A tyrosine on a helix, next to the exposed edge of a beta strand, marks this site on a DUF1902 domain-containing protein from Candidatus Kaiserbacteria.

The target sequence is: MNTFEKGTVKILLYKDTESGVWYGSALEFNLTVDGDDREVVFLELSRAIKDYIVSAREIGSAALLNQEADPDLLALWYAHSENRALATPSPYTPYLAGTESIAHG

The starting minibinder, 72 residues long, is: MIRVLNREPSPRVVERAREILEEVRREFRAKGVEIADAEIILRPVGDSFVVFAYIIEKDGRINIRARRIPAN

Co-folded model of the target and the binder:
Amino acid sequence: MNTFEKGTVKILLYKDTESGVWYGSALEFNLTVDGDDREVVFLELSRAIKDYIVSAREIGSAALLNQEADPDLLALWYAHSENRALATPSPYTPYLAGTESIAHG
Amino acid sequence: MIRVLNREPSPRVVERAREILEEVRREFRAKGVEIADAEIILRPVGDSFVVFAYIIEKDGRINIRARRIPAN
Repeated sequence: MNTFEKGTVKILLYKDTESGVWYGSALEFNLTVDGDDREVVFLELSRAIKDYIVSAREIGSAALLNQEADPDLLALWYAHSENRALATPSPYTPYLAGTESIAHG
Repeated sequence: MIRVLNREPSPRVVERAREILEEVRREFRAKGVEIADAEIILRPVGDSFVVFAYIIEKDGRINIRARRIPAN
């Protein structure tokens, strides 16, 4: 259970195979950024996570930090993390599956 | 609806935020996902604004898309 000061969120960096657009998502936030450059998208995701936590705190809703993840993205996250093929095809090619810490300060 | 925190955005930033919302609405339409509601929060960060587009699906799921807009 994430709080405004503590927790983790799964992050996924992936590409839409058809369009070539890069995406970065924080899964338990259902937060997504996009762009044309993989490394820029990763950096923008990290910044967006911090700004989103601040916004959630200002709203007063920890629920915004503990949402049910998109099941397709969650499956992709686990498959990539565990170096396994998906049971069903995905329109996305994963590049990075990791976690980001929620830290106070 | 656009919520602005702490600093007035220029008309160009507001216009860009609306364009971003329409891009996001098209994304969800293309996926066959019906939107119950949408809200934009503009947060000033340095010399930019971060746009958070909150998309509320008919089933209650909340999706957020974030973009950065230069303030100038």

The binder's fourth strand pairs with that edge through backbone hydrogen bonds to target N30 and T32. Binder F52, Y54 and I64 gather around the tyrosine, target Y52, while binder arginines meet target D34, D51 and E58. All mutations are in the binder. Every structure and change in binding described here is a computer prediction, not a measurement.

What happens with R65->S, which shortens a fourth-strand arginine resting against target T32? The predicted effect is negative, and the binder can no longer be placed reliably. Serine may be too short to cover the threonine on the neighboring strand.

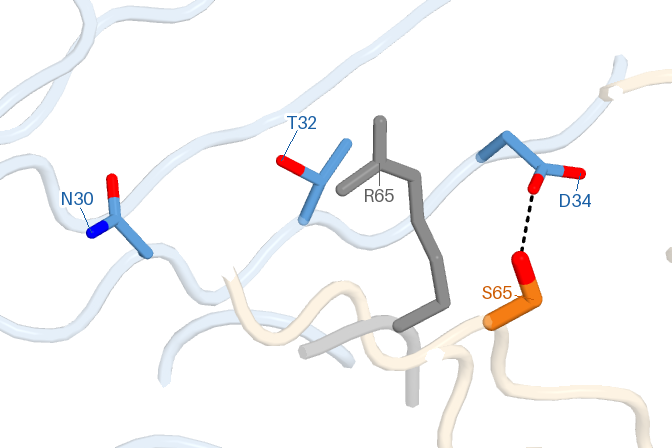
R65->S near target N30, T32 and D34, with the old side chain gray, the new one orange and target residues blue. In every panel, a dashed line is a polar contact in that particular model; some don't hold up in repeat predictions, and the text doesn't count them.

How does the same strand take R61->K, R65->M and R67->G? In order, these arginines hydrogen-bond to the backbone of target E68 and A69, lean on target T32 and form a salt bridge with target D34. Together the mutations have a negative predicted effect and leave the pose uncertain. Glycine cannot keep the salt bridge and may loosen the strand, though its share is unknown.

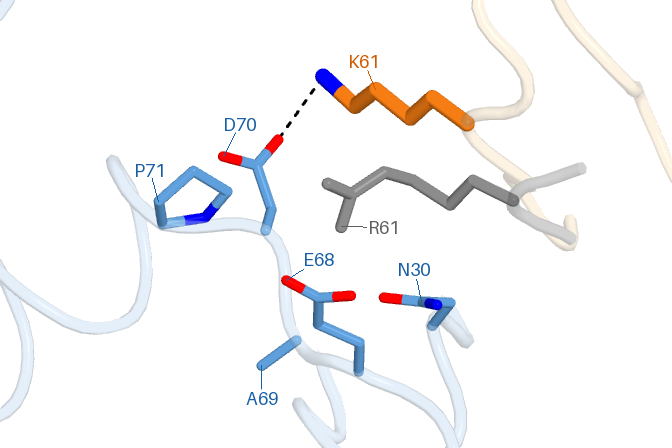
R61->K beside target N30, E68 and A69.

Suppose a design combines I64->L with R68->N: what follows? Binder I64 pairs with the target strand and touches target N30, L31 and Y52, while binder R68 bridges to target D51 near the like-charged target R47. The predicted effect is negative, with no dependable pose. Altered hydrophobic shape or the missing positive charge could be responsible.

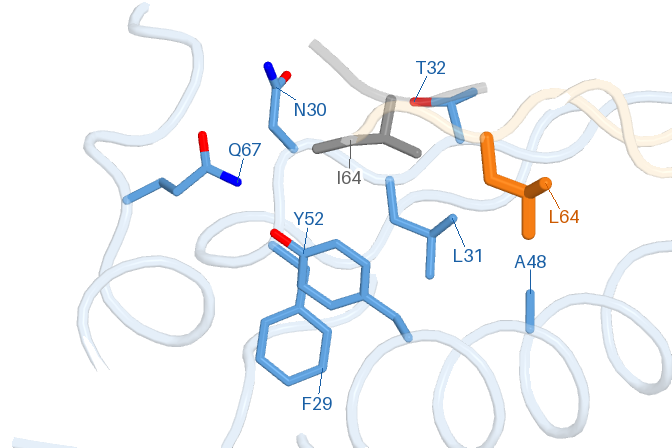
I64->L among target N30, L31, T32 and Y52.

What about R61->M, I62->S and R67->Y? Binder R61 bonds to the backbone of target E68 and A69, the backbone of binder I62 to target N30 and Q67, and binder R67 pairs with target D34. This design's predicted effect is negative and its placement unclear. Methionine and tyrosine probably cannot replace the arginines' polar interactions.

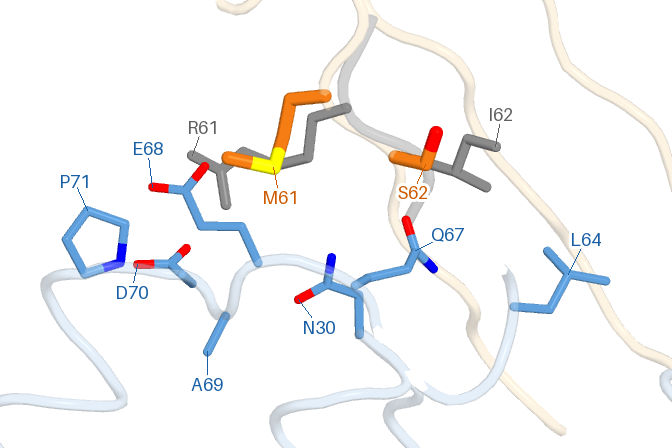
R61->M and I62->S, laid onto the earlier design's pose, near target N30, Q67, E68 and A69.

On the third strand, binder V50 only grazes target D51, so what does V50->E do? The predicted effect is roughly neutral, and the starting design remains the running best. The pose becomes uncertain, so it cannot show how the neighboring acids accommodate each other.

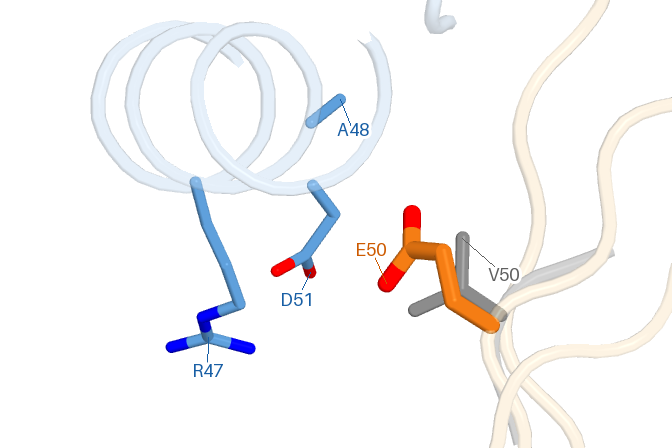
V50->E near target R47, A48 and D51.

Does S48->T matter, at a third-strand position with no lasting target contact? Its predicted effect is positive, and this design becomes the running best. Threonine makes no lasting contact either, so the interface offers no explanation. Its branched side chain suits beta strands and may steady the binder's sheet.

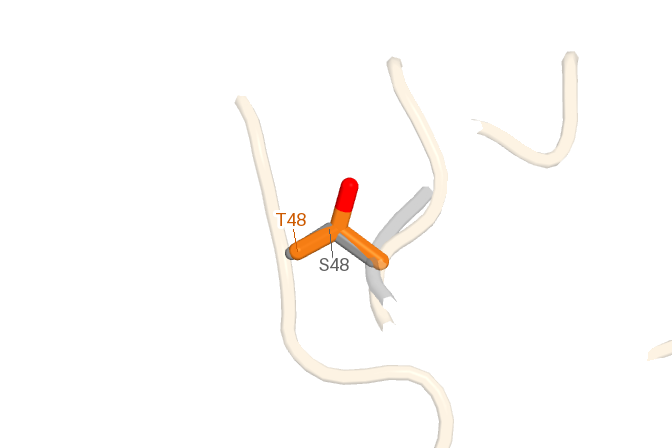
S48->T, with no target residue close enough to be drawn.

What comes of Y54->I, where the binder's third-strand tyrosine lies against target Y52 and L64? The predicted effect is negative. Isoleucine finds no consistent partner, and binder I41 loses its contact with target I59. A side chain that branches so near the backbone may fit this patch poorly.

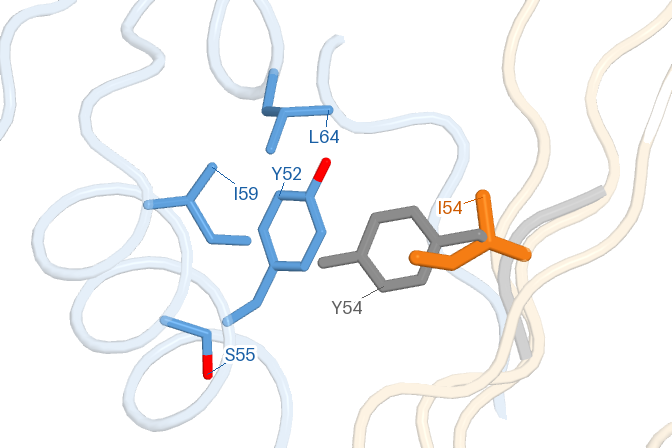
Y54->I facing target Y52, S55, I59 and L64.

How much rides on the light touches altered by L5->N, V45->R and N63->H? From the first, second and fourth strands, binder L5 brushes target S55 and E58, binder V45 target D51, and binder N63 target N30. The predicted effect is strongly negative, and no reliable pose emerges. Those faint contacts hardly explain it; perhaps the sheet itself is disturbed.

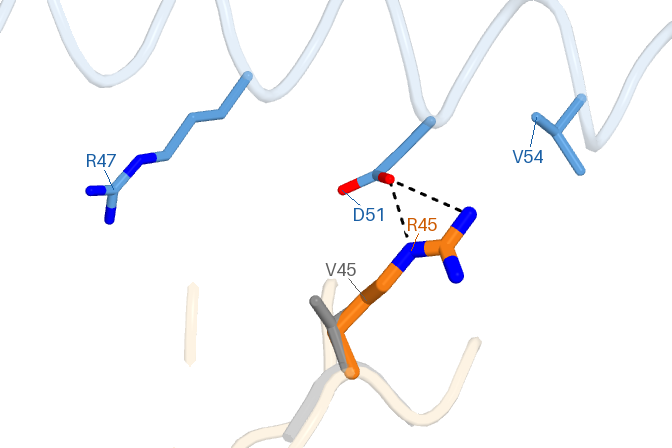
V45->R near target R47, D51 and V54.

And if the mutations are N6->A, V45->A and Y54->L? Binder N6, in a loop, skims target E58, binder V45 skims target D51, and binder Y54 sits against target Y52 and L64. A positive predicted effect makes this the running best. Binder A6 has no regular partner, A45 lightly meets target R47 and D51, and L54 just reaches target L64. Binder L5 now presses on target S55 and I59, and binder R43 on target D51. Smaller side chains may let the sheet settle against the helix, but no single mutation can take the credit.

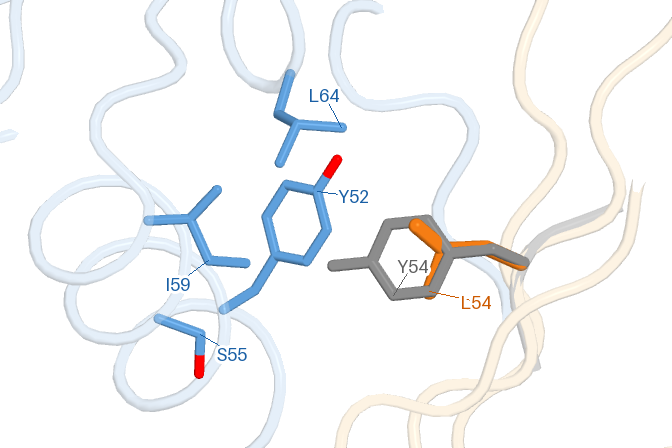
Y54->L facing target Y52, S55, I59 and L64.

What do P11->E and R29->E, on the binder's helix and clear of the target, do alongside I64->V, which trims the residue touching target N30, L31 and Y52? The predicted effect is positive, and all three join the running best. Valine keeps the backbone pairing and the packing against target L31 and Y52, though not against N30, and binder L5 leaves target I59. The glutamates stay out of contact. With no new interaction to explain the gain, subtler fit or overall charge may be involved.

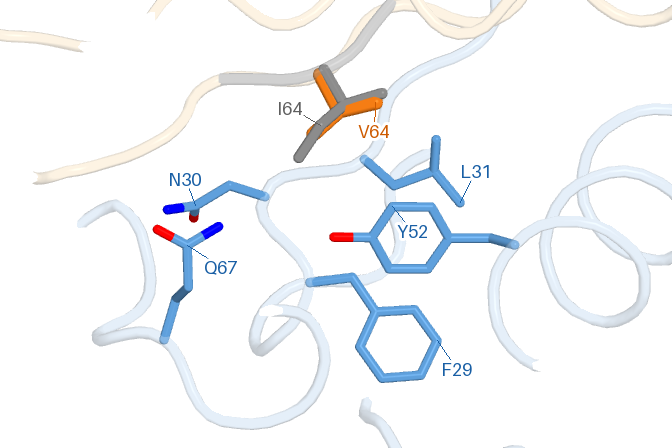
I64->V beside target N30, L31 and Y52.

Where do L5->N, F52->M and R65->S lead? Binder L5 now has no stable partner, third-strand F52 nestles among target L31, D51 and Y52, and binder R65 covers target T32. The predicted effect is large and negative, with the pose unresolved. Losing the central aromatic ring is a plausible cause, although R65->S is already unfavorable alone.

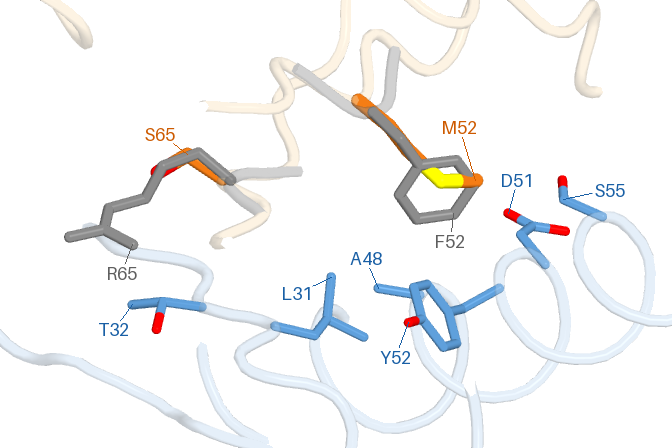
F52->M and R65->S near target L31, T32, D51 and Y52.

What if F52->L comes with R3->I and R67->N? The binder's ring touches target L31, D51 and Y52, its first-strand R3 is unengaged, and its R67 pairs with target D34. Here the predicted effect is strongly negative. Leucine retains only target Y52, and neither isoleucine nor asparagine holds a contact, though binder R61 gains a bond to the backbone of target A69. Thinner packing and the lost salt bridge probably outweigh that gain.

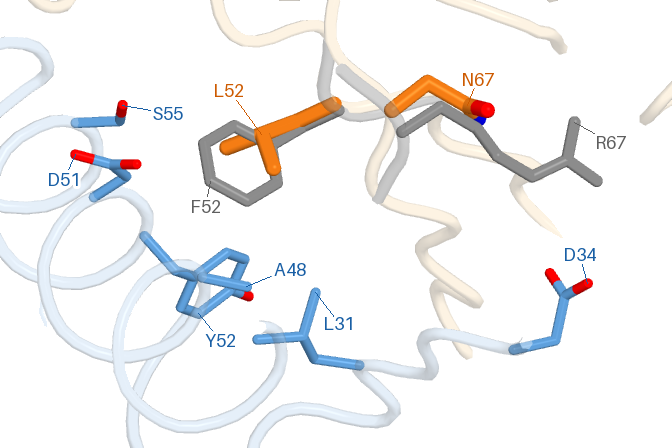
F52->L and R67->N near target L31, D34, D51 and Y52.

Taken alone, what does R3->F do to that unengaged first-strand position? The predicted effect is about neutral, so the running best keeps arginine. Phenylalanine also finds no lasting contact, which may be why so little changes.

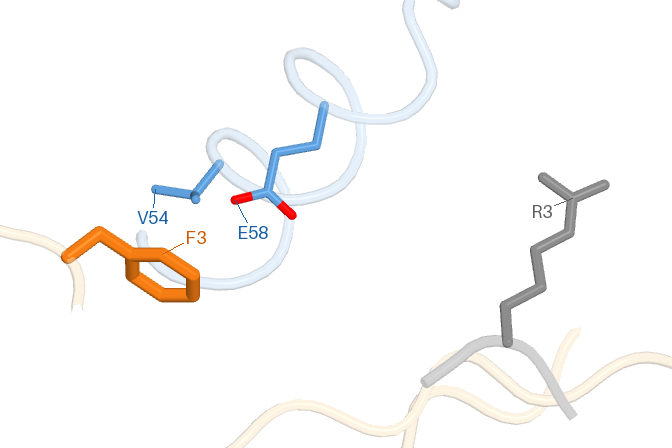
R3->F near target V54 and E58, with the old binder laid onto the new pose.

How does a design fare with A45->G, where alanine grazes target R47 and D51, and F52->P, where the ring meets target L31, D51 and Y52? The predicted effect is strongly negative, and the binder has no trustworthy placement. Proline lacks the backbone hydrogen used in strand pairing and glycine adds flexibility, so the sheet may suffer along with the packing.

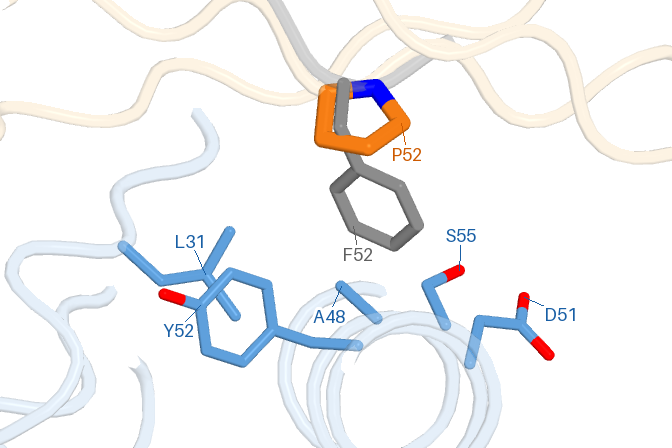
F52->P among target L31, A48, D51 and Y52.

What results from R3->E, R43->L and V64->I? Binder R3 is free, while binder V64 pairs with the target strand and touches target L31 and Y52. Second-strand R43 lies on target V54, hydrogen-bonds to target S55 and bridges to target E58. A large negative effect is predicted. Binder E3 brushes target I59, I64 regains packing against target N30, and L5 meets target E58. Binder L43 touches target D51 and V54 but cannot make arginine's polar bonds, a likely source of the loss.

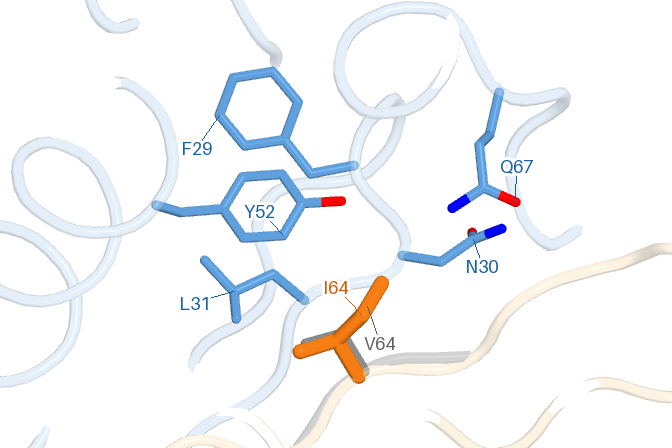
V64->I beside target N30, L31 and Y52.

What should we expect from L5->S, F52->M and R61->S? Binder L5 lacks a regular contact, F52 sits among target L31, D51 and Y52, and R61 hydrogen-bonds to target N30 and the backbone of target E68. The predicted effect is strongly negative, leaving no clear pose. Methionine lacks the ring's flat surface and serine lacks arginine's reach, and either could matter.

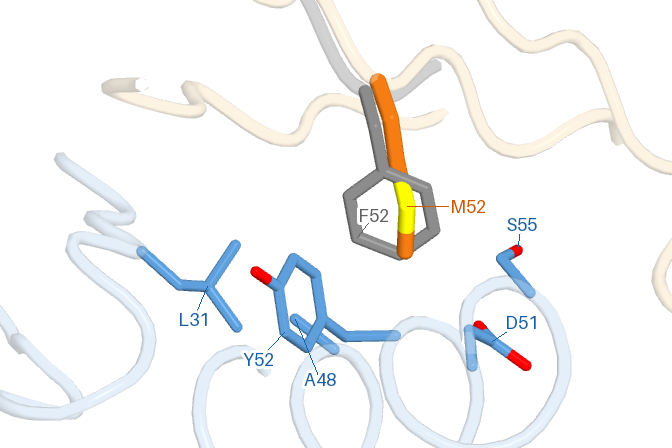
F52->M among target L31, A48, D51 and Y52.

How do L5->M, R43->W and R67->K play out, replacing the unengaged leucine, the arginine on target V54, S55 and E58, and the arginine paired with target D34? Their predicted effect is large and negative. Methionine stays unengaged, lysine preserves the salt bridge, and tryptophan spreads over target D51, V54, S55 and E58. Broader packing may not make up for the lost charge pairing with target E58.

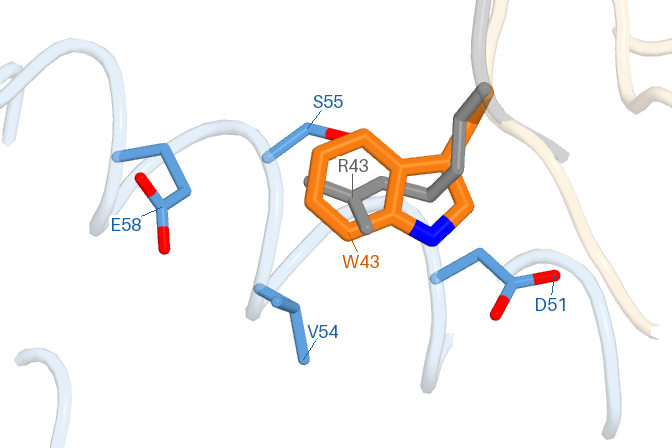
R43->W against target D51, V54, S55 and E58.

Neither binder P44, in the second strand, nor binder D59, in a loop, keeps contact with the target, so what follows from P44->G and D59->S? The predicted effect is positive, and both enter the running best. The new residues also lack steady partners, but binder R3 and L5 now rest on target I59. Removing proline may let the sheet adjust, though the loop mutation could contribute too.

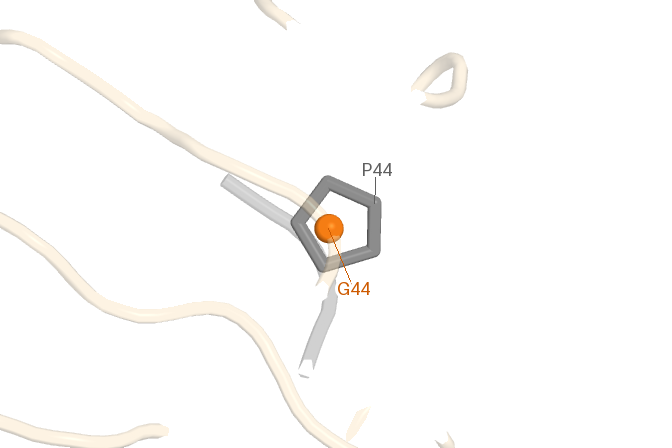
P44->G, with no target residue near enough to appear.

What happens with R3->N, A66->L and R68->Y? Binder R3 lies on target I59, fourth-strand A66 pairs backbone to backbone with target T32, and binder R68 touches target R47 while bridging to target D51. The predicted effect is strongly negative. Leucine reaches target V33 and A48 but loses the backbone bond, tyrosine only skims target E44 and R47, and asparagine just reaches target I59. Binder L5 and V64 gain packing on target E58 and N30, while binder R43 and V50 lose theirs on target V54 and D51. Leucine's bulk may pry the strands apart, compounding the lost salt bridge.

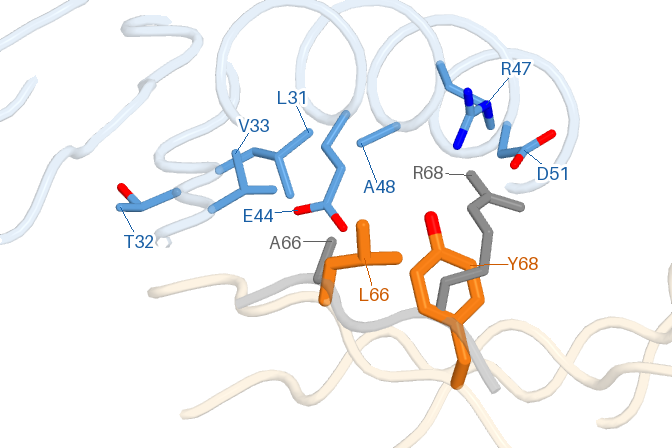
A66->L and R68->Y near target T32, V33, E44, R47, A48 and D51.

The overall best design carries N6->A, P11->E, R29->E, P44->G, V45->A, S48->T, Y54->L, D59->S and I64->V. Relative to the start, the predicted effect is strongly positive, and the interface is modelled with confidence.

Its sequence is: MIRVLAREPSERVVERAREILEEVRREFEAKGVEIADAEIILRGAGDTFVVFALIIEKSGRINVRARRIPAN

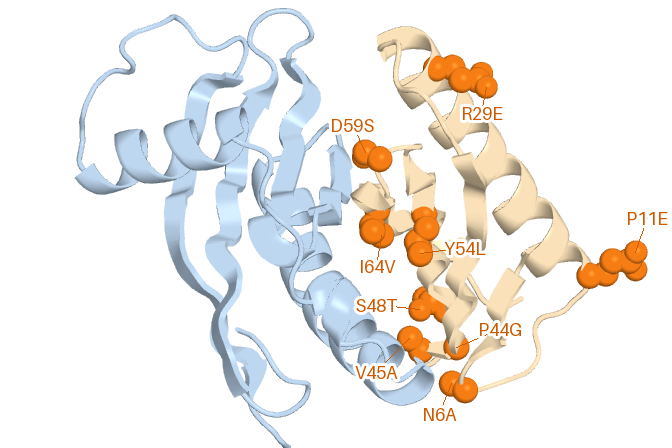
The whole final complex, with the target pale blue, the binder pale orange and side chains that differ from the start as orange spheres.

For this target, the predictions favor a binder strand whose backbone, at I62, V64 and A66, bonds along target N30 and T32. They favor a compact hydrophobic side chain at binder position 64, a small one at 66, and phenylalanine at 52 to cover target L31, A48, D51 and Y52.

Around that center they favor arginines: binder R43, R67 and R68 for target E58, D34 and D51, binder R61 for target N30 and the E68 backbone, and binder R65 over target T32. Binder R3, L5 and I41 extend the packing to target I59. Many of these preferences come from combined mutations, so they remain inferences.

The predictions disfavor replacing the central ring, trading salt bridges for hydrophobic bulk, crowding the paired strand and putting isoleucine at binder position 54. They favor keeping the main contacts while adjusting the supporting scaffold, even at positions such as binder T48 that make no steady contact with the target.